Substitutions in a nanobody against a plant phosducin domain-containing protein

The target is a phosducin domain-containing protein from Embryophyta: MREATRVVRFGSVVPISGSDFVREVSQAPADVWVVVLLYKDGIQECGILLGCLEELARRYPATKFVKIISTDCIPNYPDRNLPTVLVYNNSAVKATYLGLHQFGLRKCTPEAVALALCQSDPVLT

The starting nanobody, numbered sequentially like the target: DVQLQASGGGSVQAGGSLRLSCVASQNFSSREIMGWYRQVPGSQRERVALIYNDVTNYAGSVEGRFTISRDNAKNSIYLQMNNLKPEDSAVYYCRALTSWAYWGQGTQVTVSS

The two are predicted to dock like this:
């Protein structure tokens, strides 16, 4: 364990554009975990997951949460993959989650999302 | 900072059971995610089980055999290990995943065939 102090930096899910992605996600500091939601307005499952992520952003303000309209991130990204979550750290994708079922088929809760995000890496802090 | 101490390890024959305990030096937050990890010499620590409120997550190798639980009144989490196999032999550690918790002392589990 190398980290004895953390800095509270965030606290909400911040909307970004495609032109912001490199600065906000890829170039985030190496000690910051970034959770990226690819979404579209009007897709109910995206709204469900976003509600969970907004709660987690409040609970874990040292983790950076952003959202981006899916086709602004990846041209022609298929709606069937939405919601998609990418986890970045140190300029690299650490995890990819396709679809709400990755977080709980019929009961997507902040707790279920948190455990899925943290199963391999210490994403929430 | 929260300090964590795991206990309850020991030697047992394959097929046996053990119950590990992990006590925190301070009350954990309701937002804390707790977990059990294990490590054999020469390997990295691997996740065994996580708990957040009443939601749990298990490594595939232990699902159905191990049960994590939490008792907030005692500042403790537990790992009930049933149907133990030799490959479960390791030092077991507990951790708070979202705070600046230091890895506590581990507890040795040895499963003989």
């Amino acid at each position: 364990m190398r980290e004895a102090t953390r800095v509270v930096r965030f606290g909400s899910v911040v909307p970004i554009s495609g032109s912001d992605f490199v600065r906000e996600v890829s170039q985030a500091p190496a000690d910051v975990w970034v959770v990226v939601l690819l979404y579209k307005d009007g897709i109910q499952e995206c709204g469900i997951l976003l509600g969970c992520l907004e709660e987690l952003a409040r609970r874990y303000p040292a983790t950076k949460f952003v959202k981006i309209i899916s086709t602004d991130c990846i041209p022609n990204y298929p709606d069937r993959n939405l919601p998609t979550v990418l986890v970045y750290n140190n300029s690299a994708v650490k995890a990819t989650y396709l679809g709400l079922h990755q977080f709980g088929l019929r009961k997507c809760t902040p707790e279920a999302v948190a455990l899925a995000l943290c199963q391999s890496d210490p994403v929430l802090t | 900072d929260v300090q964590l101490q795991a206990s309850g390890g020991g030697s047992v024959q394959a097929g046996g059971s053990l119950r590990l305990s992990c006590v925190a030096s301070q009350n954990f937050s309701s937002r804390e995610i707790m977990g059990w990890y294990r490590q054999v010499p020469g390997s990295q620590r691997e996740r065994v089980a996580l708990i957040y409120n009443d939601v749990t997550n298990y490594a595939g190798s232990v699902e159905g055999r191990f049960t994590i639980s939490r008792d907030n009144a005692k500042n403790s989490i537990y790992l009930q290990m049933n149907n133990l196999k030799p490959e479960d032999s390791a030092v077991y550690y507990c951790r708070a995943l979202t705070s600046w918790a230091y890895w506590g002392q581990g507890t040795q589990v040895t499963v003989s065939s």

All structures and binding effects here are computed predictions, not experimental results.

What happens with leucine in place of the nanobody's Val55, a CDR2 residue resting against target Glu111 and Leu115? The substitution is predicted to be tolerated, with no real gain, and the starting design remains the template. Leucine also reaches target Ala112, but nanobody Asn57 loses contact with target Leu115, perhaps cancelling any benefit.

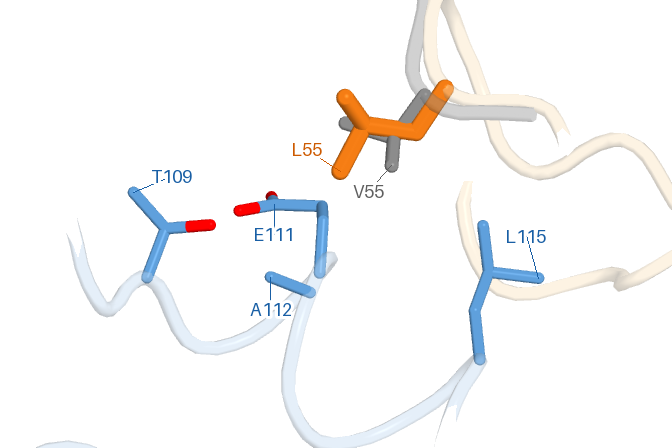
Leucine (orange) in place of Val55 (gray), near target Glu111, Ala112 and Leu115 (blue). Dashes in these pictures mark polar contacts in a single prediction; the discussion ignores those that don't recur across predictions.

What about asparagine in place of Arg31 in CDR1, with glycine in place of Thr98 in CDR3? Arg31 lies against target Arg59 and Tyr60, hydrogen-bonding to the latter through its own backbone, while Thr98 contacts Tyr60 and Leu124. Computed binding falls sharply. No reliable pose emerges, and neither substitution can be singled out.

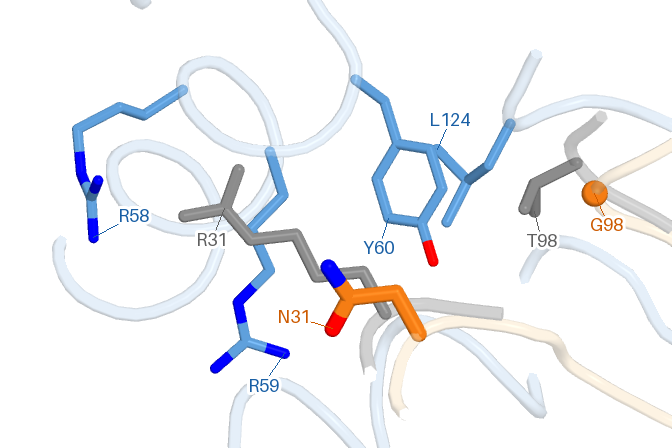
Substitutions at 31 and 98, near target Arg59, Tyr60 and Leu124.

How does a mutant fare with tryptophan in place of Tyr52, aspartate in place of Thr56 and proline in place of Ser99? Tyr52, in CDR2, hydrogen-bonds to target Arg59 and Tyr60 and contacts Glu111, Ala114 and Leu115; nanobody Thr56 grazes target Leu115, and Ser99 has no steady partner. The mutant is predicted to be very damaging. Its placement is uncertain, but tryptophan may crowd the site, and proline may distort CDR3.

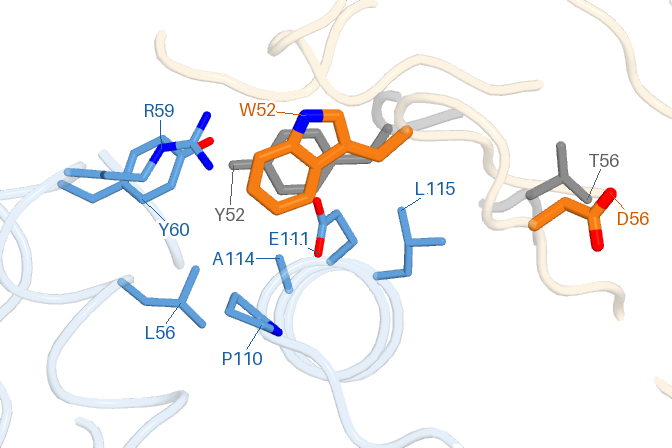
Substitutions at 52 and 56, near target Arg59, Tyr60, Glu111 and Leu115.

And glycine in place of Tyr52, phenylalanine in place of Ser99 and serine in place of Ala101? Of these, only Tyr52 steadily touches the target. The calculation strongly disfavors this mutant and finds no dependable pose. Losing the whole side chain at 52 plausibly leaves a gap, though the CDR3 substitutions may contribute.

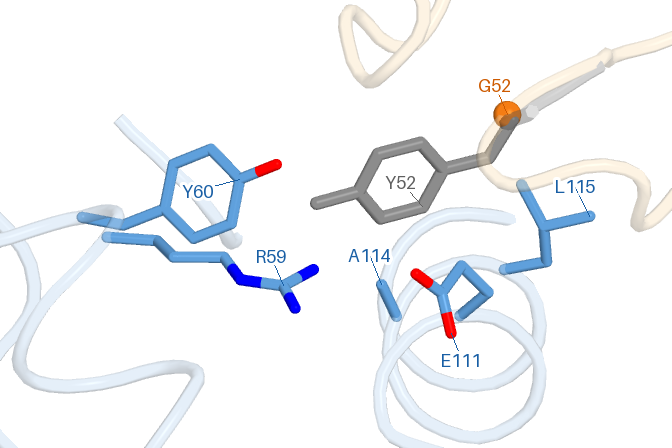
Glycine in place of Tyr52, overlaid on the template's pose near target Tyr60, Glu111 and Leu115.

What does aspartate in place of Ala101 do, at a CDR3 position without a steady partner? It is expected to enhance affinity, and this mutant becomes the template. The aspartate merely brushes target Pro122, too little to explain the gain.

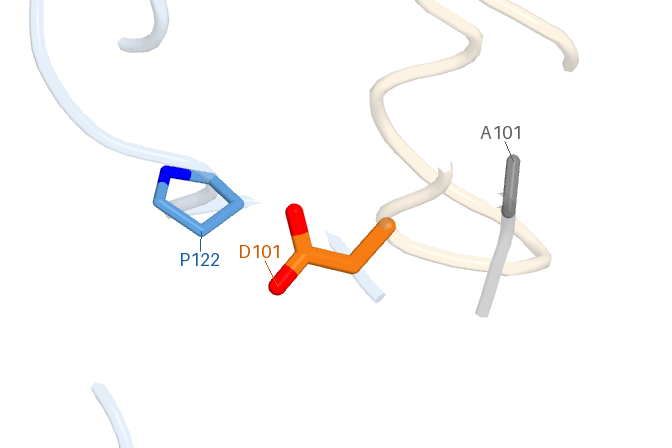
Aspartate in place of Ala101 near target Pro122, with the earlier nanobody overlaid on the mutant's pose.

What follows from glutamate in place of Leu50, arginine in place of Thr98 and tyrosine in place of Asp101? Leu50, in CDR2, rests on target Leu115; Thr98 meets Tyr60 and Leu124, and Asp101 skims Pro122. The mutant is predicted to destabilize the complex greatly. The nanobody docks differently, with Glu50 near target Val93, Arg98 along target Pro75 to Pro78, and Tyr101 on target Leu98. New charges may suit the original, largely nonpolar patch poorly.

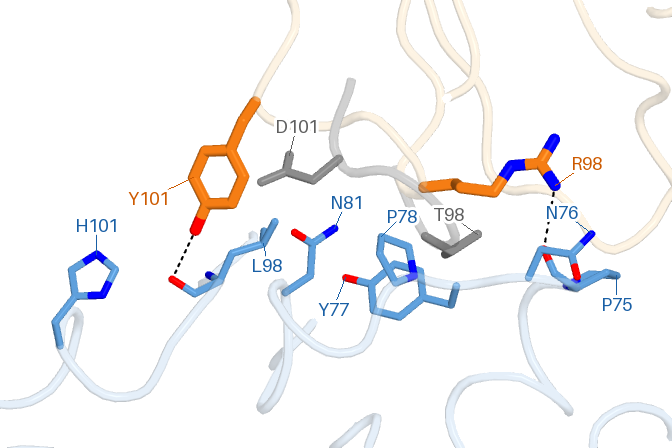
Substitutions at 98 and 101 near target Pro75 to Pro78 and Leu98, with the template overlaid on the mutant's pose.

What is the effect of glycine in place of Thr98 alone, given threonine's contacts with target Tyr60 and Leu124? Computed binding goes down. Glycine only grazes those residues and target Thr125, and nanobody Ile33 loses target Leu115, suggesting looser packing in this template.

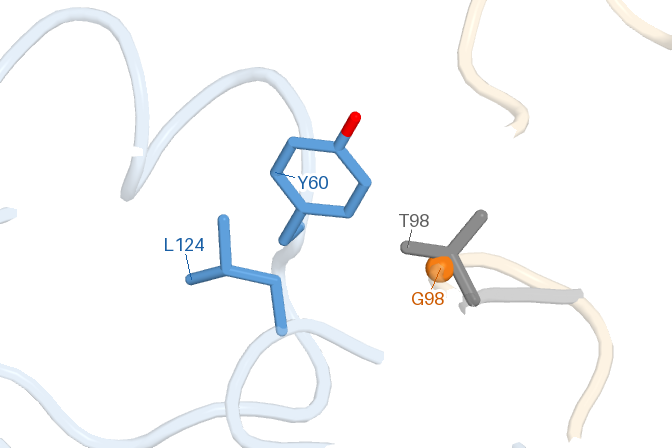
Glycine in place of Thr98, near target Tyr60 and Leu124.

What about leucine in place of Phe28, leucine in place of Tyr52 and arginine in place of Asn53? Phe28 has no steady target contact, Tyr52 bridges target Arg59 and Tyr60 to the helix bearing Glu111 and Leu115, and Asn53 just reaches Glu111. The mutant is predicted to be advantageous and becomes the template. Leu52 gives up the hydrogen bonds but still covers target Glu111 and Leu115, while Arg53 forms a salt bridge with Glu111, despite the like charge of target Arg59 nearby. Leu28 finds no partner, but nanobody Arg31 gains a hydrogen bond to target Thr125's backbone and Ile33 meets target Cys118. The salt bridge is a plausible contributor, though its effect is not isolated.

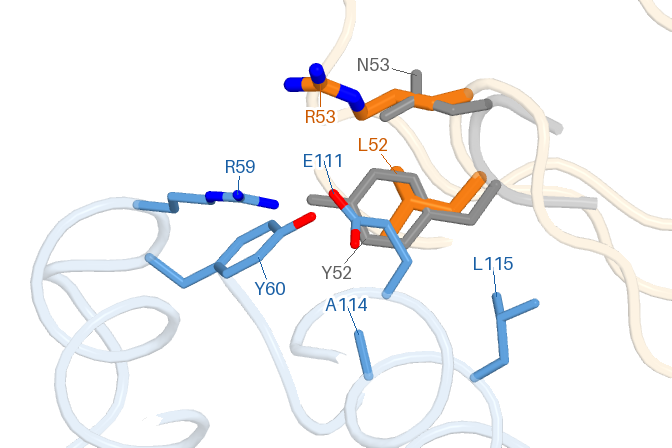
Substitutions at 52 and 53, near target Arg59, Tyr60, Glu111 and Leu115.

How does the design respond to aspartate in place of Ser30, phenylalanine in place of Leu97 and tyrosine in place of Trp100? Ser30 lacks a steady partner; in CDR3, Leu97 lightly touches target Cys118, Pro122 and Leu124, and Trp100 grazes Arg2. The mutant is expected to reduce affinity. Yet Phe97 settles against target Cys118 and Pro122, Tyr100 against Arg2, and nanobody Tyr37 and Arg95 gain hydrogen bonds to the target backbone. The contacts do not explain the loss.

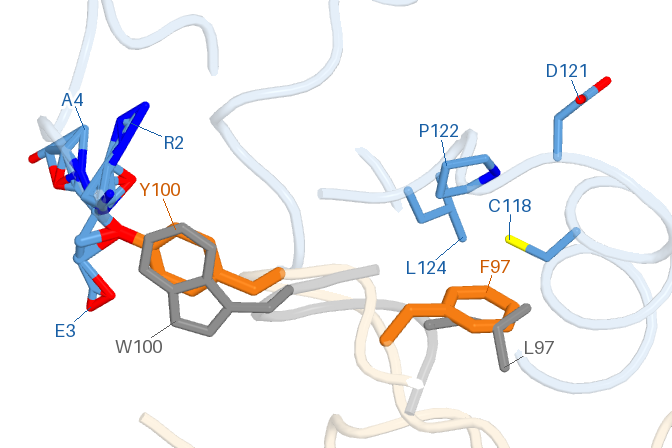
Substitutions at 97 and 100, near target Arg2, Cys118 and Pro122.

What if tryptophan stands in place of Leu50, which leans on target Leu115? This single substitution is predicted to be severely damaging. No trustworthy pose is found; the large ring probably cannot fit against the helix.

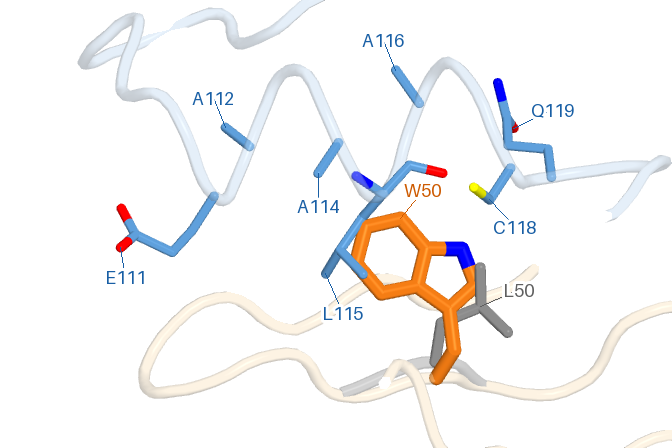
Tryptophan in place of Leu50, overlaid on the template's pose near target Leu115, Cys118 and Gln119.

What does glycine in place of Thr98 do in the present template, where threonine rests on target Tyr60? Computed binding is essentially unchanged, and the template keeps threonine. Glycine skims target Leu124 and Thr125. Nanobody Arg31 loses a hydrogen bond to target Arg59, but Tyr37 and Arg95 gain bonds to the backbone from target Cys118 to Ser120, which may compensate. A substitution's predicted cost can depend on its background.

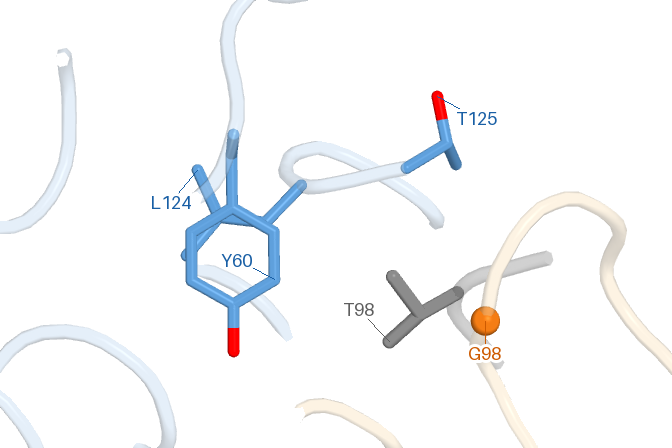
Glycine in place of Thr98, near target Tyr60, Leu124 and Thr125.

And glutamate in place of Leu50 with tryptophan in place of Leu52, where both leucines contact target Leu115 and Leu52 also meets Glu111? The pair is expected to reduce affinity drastically. The pose is unresolved, but charge and bulk both seem ill suited to this nonpolar contact.

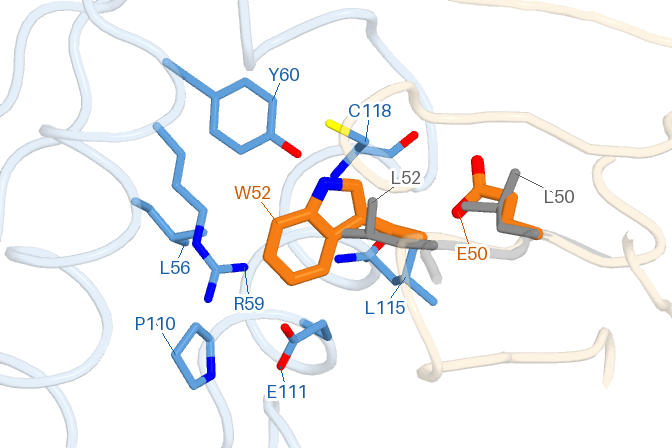
Substitutions at 50 and 52, overlaid on the template's pose near target Tyr60, Glu111 and Leu115.

What comes of histidine in place of Arg95 and tyrosine in place of Thr98, both in CDR3? Arg95 grazes target Ser120 and Pro122, and Thr98 contacts Tyr60. The calculation heavily disfavors the mutant. His95 has no steady partner, while Tyr98 reaches target Arg6, Tyr60 and Thr125. Nanobody Ile33 trades target Leu115 and Cys118 for Leu124, suggesting a costly shift away from the helix.

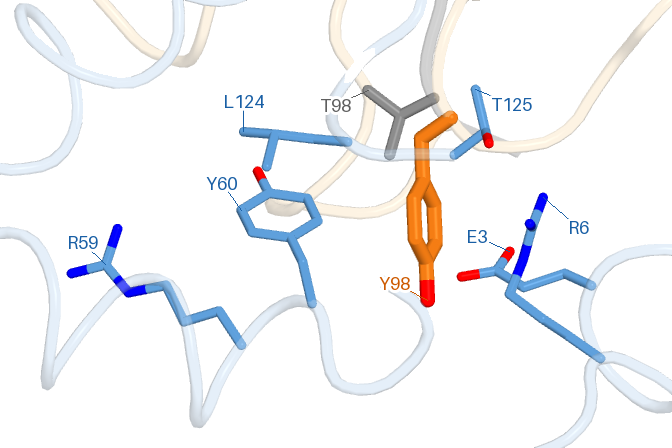
Tyrosine in place of Thr98, near target Arg6, Tyr60 and Thr125.

How about histidine in place of Leu50, the neighbor of target Leu115, and asparagine in place of Ser99, which has no steady contact? The mutant is predicted to destabilize the complex. His50 touches target Leu115 and Gln119 and hydrogen-bonds to the Leu115 backbone, and Asn99 meets target Glu3. However, the nanobody's framework Arg47 loses its hydrogen bond to target Gln119 and Asn57 loses target Leu115, possibly outweighing those additions.

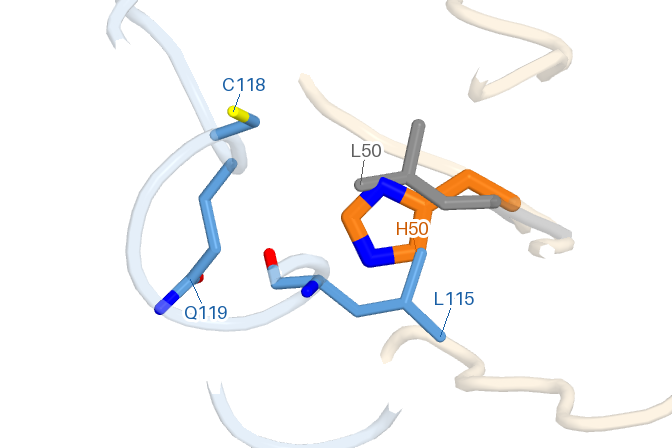
Histidine in place of Leu50, near target Leu115, Cys118 and Gln119.

What happens with alanine in place of Ile33, the CDR1 residue covering target Ala114, Leu115 and Cys118? Computed binding drops. Alanine scarcely reaches Leu115, and nanobody Val55 loses that contact too. New contacts with target Gln119 apparently cannot replace the nonpolar packing.

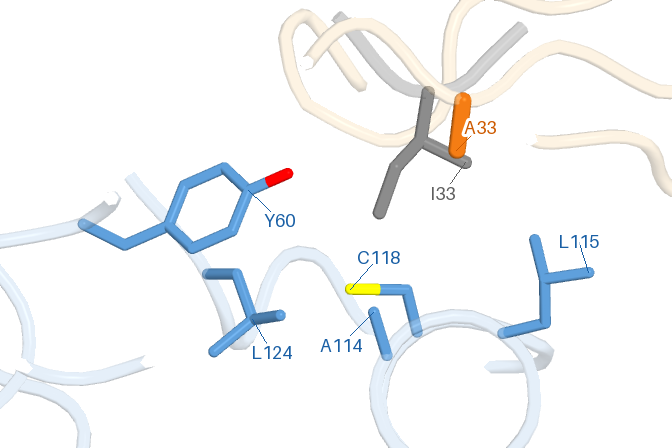
Alanine in place of Ile33, near target Ala114, Leu115 and Cys118.

What about asparagine in place of Arg31 with alanine in place of Glu32? Arg31 hydrogen-bonds to target Arg59, Tyr60 and Thr125 and lies against Tyr60; Glu32 has no steady partner. The pair is predicted to stabilize the complex and is carried into the template. Asn31 retains the Arg59 and Tyr60 interactions. Nanobody Thr98 leaves target Tyr60, but Ile33 gains Leu124, and Tyr37 and Arg95 bond to the backbone of target Gln119 and Ser120. Removing a positive charge near target Arg59 may help, but asparagine also appeared in a strongly disfavored mutant, so its partner substitution or background probably matters.

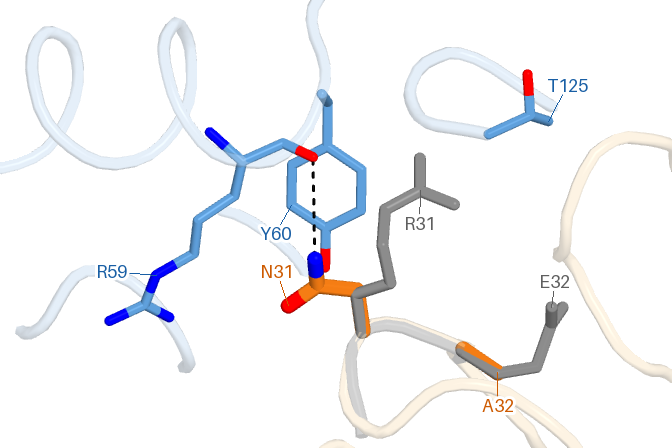
Substitutions at 31 and 32, near target Arg59, Tyr60 and Thr125.

What results from tyrosine in place of Arg95 and valine in place of Leu97? Arg95 hydrogen-bonds to target Ser120's backbone, and Leu97 nestles against Cys118, Pro122 and Thr125. Computed binding goes down steeply, with no credible pose. Tyrosine may miss the hydrogen bond, and valine may be too short.

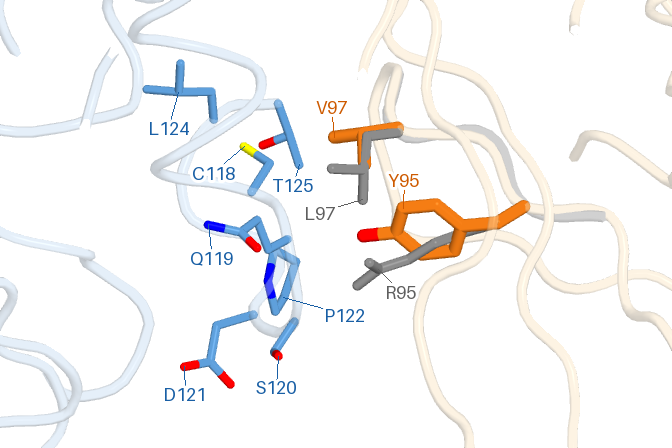
Substitutions at 95 and 97, overlaid on the template's pose near target Cys118, Ser120 and Pro122.

How does a mutant fare with isoleucine in place of Leu50, aspartate in place of Leu97 and phenylalanine in place of Trp100? Leu50 contacts target Leu115, Leu97 meets Cys118, Pro122 and Thr125, and Trp100 brushes Thr125. It is predicted to be highly damaging. No pose is convincing; burying aspartate in a mostly nonpolar spot is one possible cause.

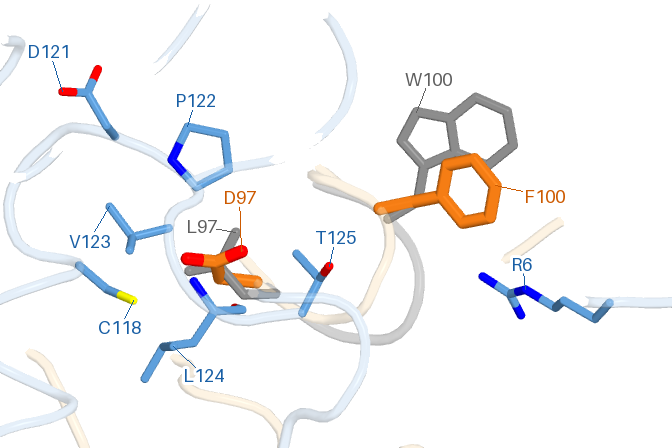
Substitutions at 97 and 100, overlaid on the template's pose near target Cys118, Pro122 and Thr125.

The best design overall carries Leu28, Asn31, Ala32, Leu52, Arg53 and Asp101. It has a confidently modelled interface and is predicted to bind far better than the start: DVQLQASGGGSVQAGGSLRLSCVASQNLSSNAIMGWYRQVPGSQRERVALILRDVTNYAGSVEGRFTISRDNAKNSIYLQMNNLKPEDSAVYYCRALTSWDYWGQGTQVTVSS

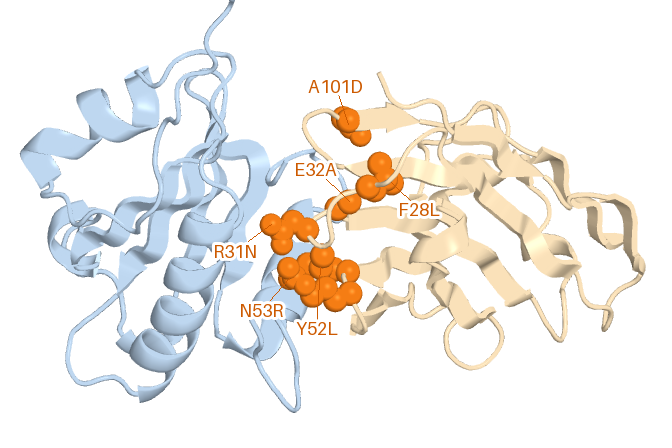
The final complex, with the target pale blue, the nanobody pale orange and substituted side chains as orange spheres.

For this target, the predictions favor medium-sized aliphatic side chains against the helix bearing Ala114, Leu115 and Cys118, supplied by nanobody Ile33, Leu50 and Leu52, with Leu97 extending the packing to target Pro122. Around that core, the favored design pairs Arg53 with target Glu111, Asn31 with target Arg59 and Tyr60, and Tyr37, Arg47 and Arg95 with target Cys118 to Ser120, and keeps Asp101 beside target Pro122.

The clearest things to avoid are tryptophan at nanobody position 50 and alanine at 33. Mutants with charge at 50 or 97, tryptophan or glycine at 52, large residues at 98, or a replacement for Arg95 are also disfavored, though each carries other substitutions. Extra contacts alone do not guarantee better predicted binding.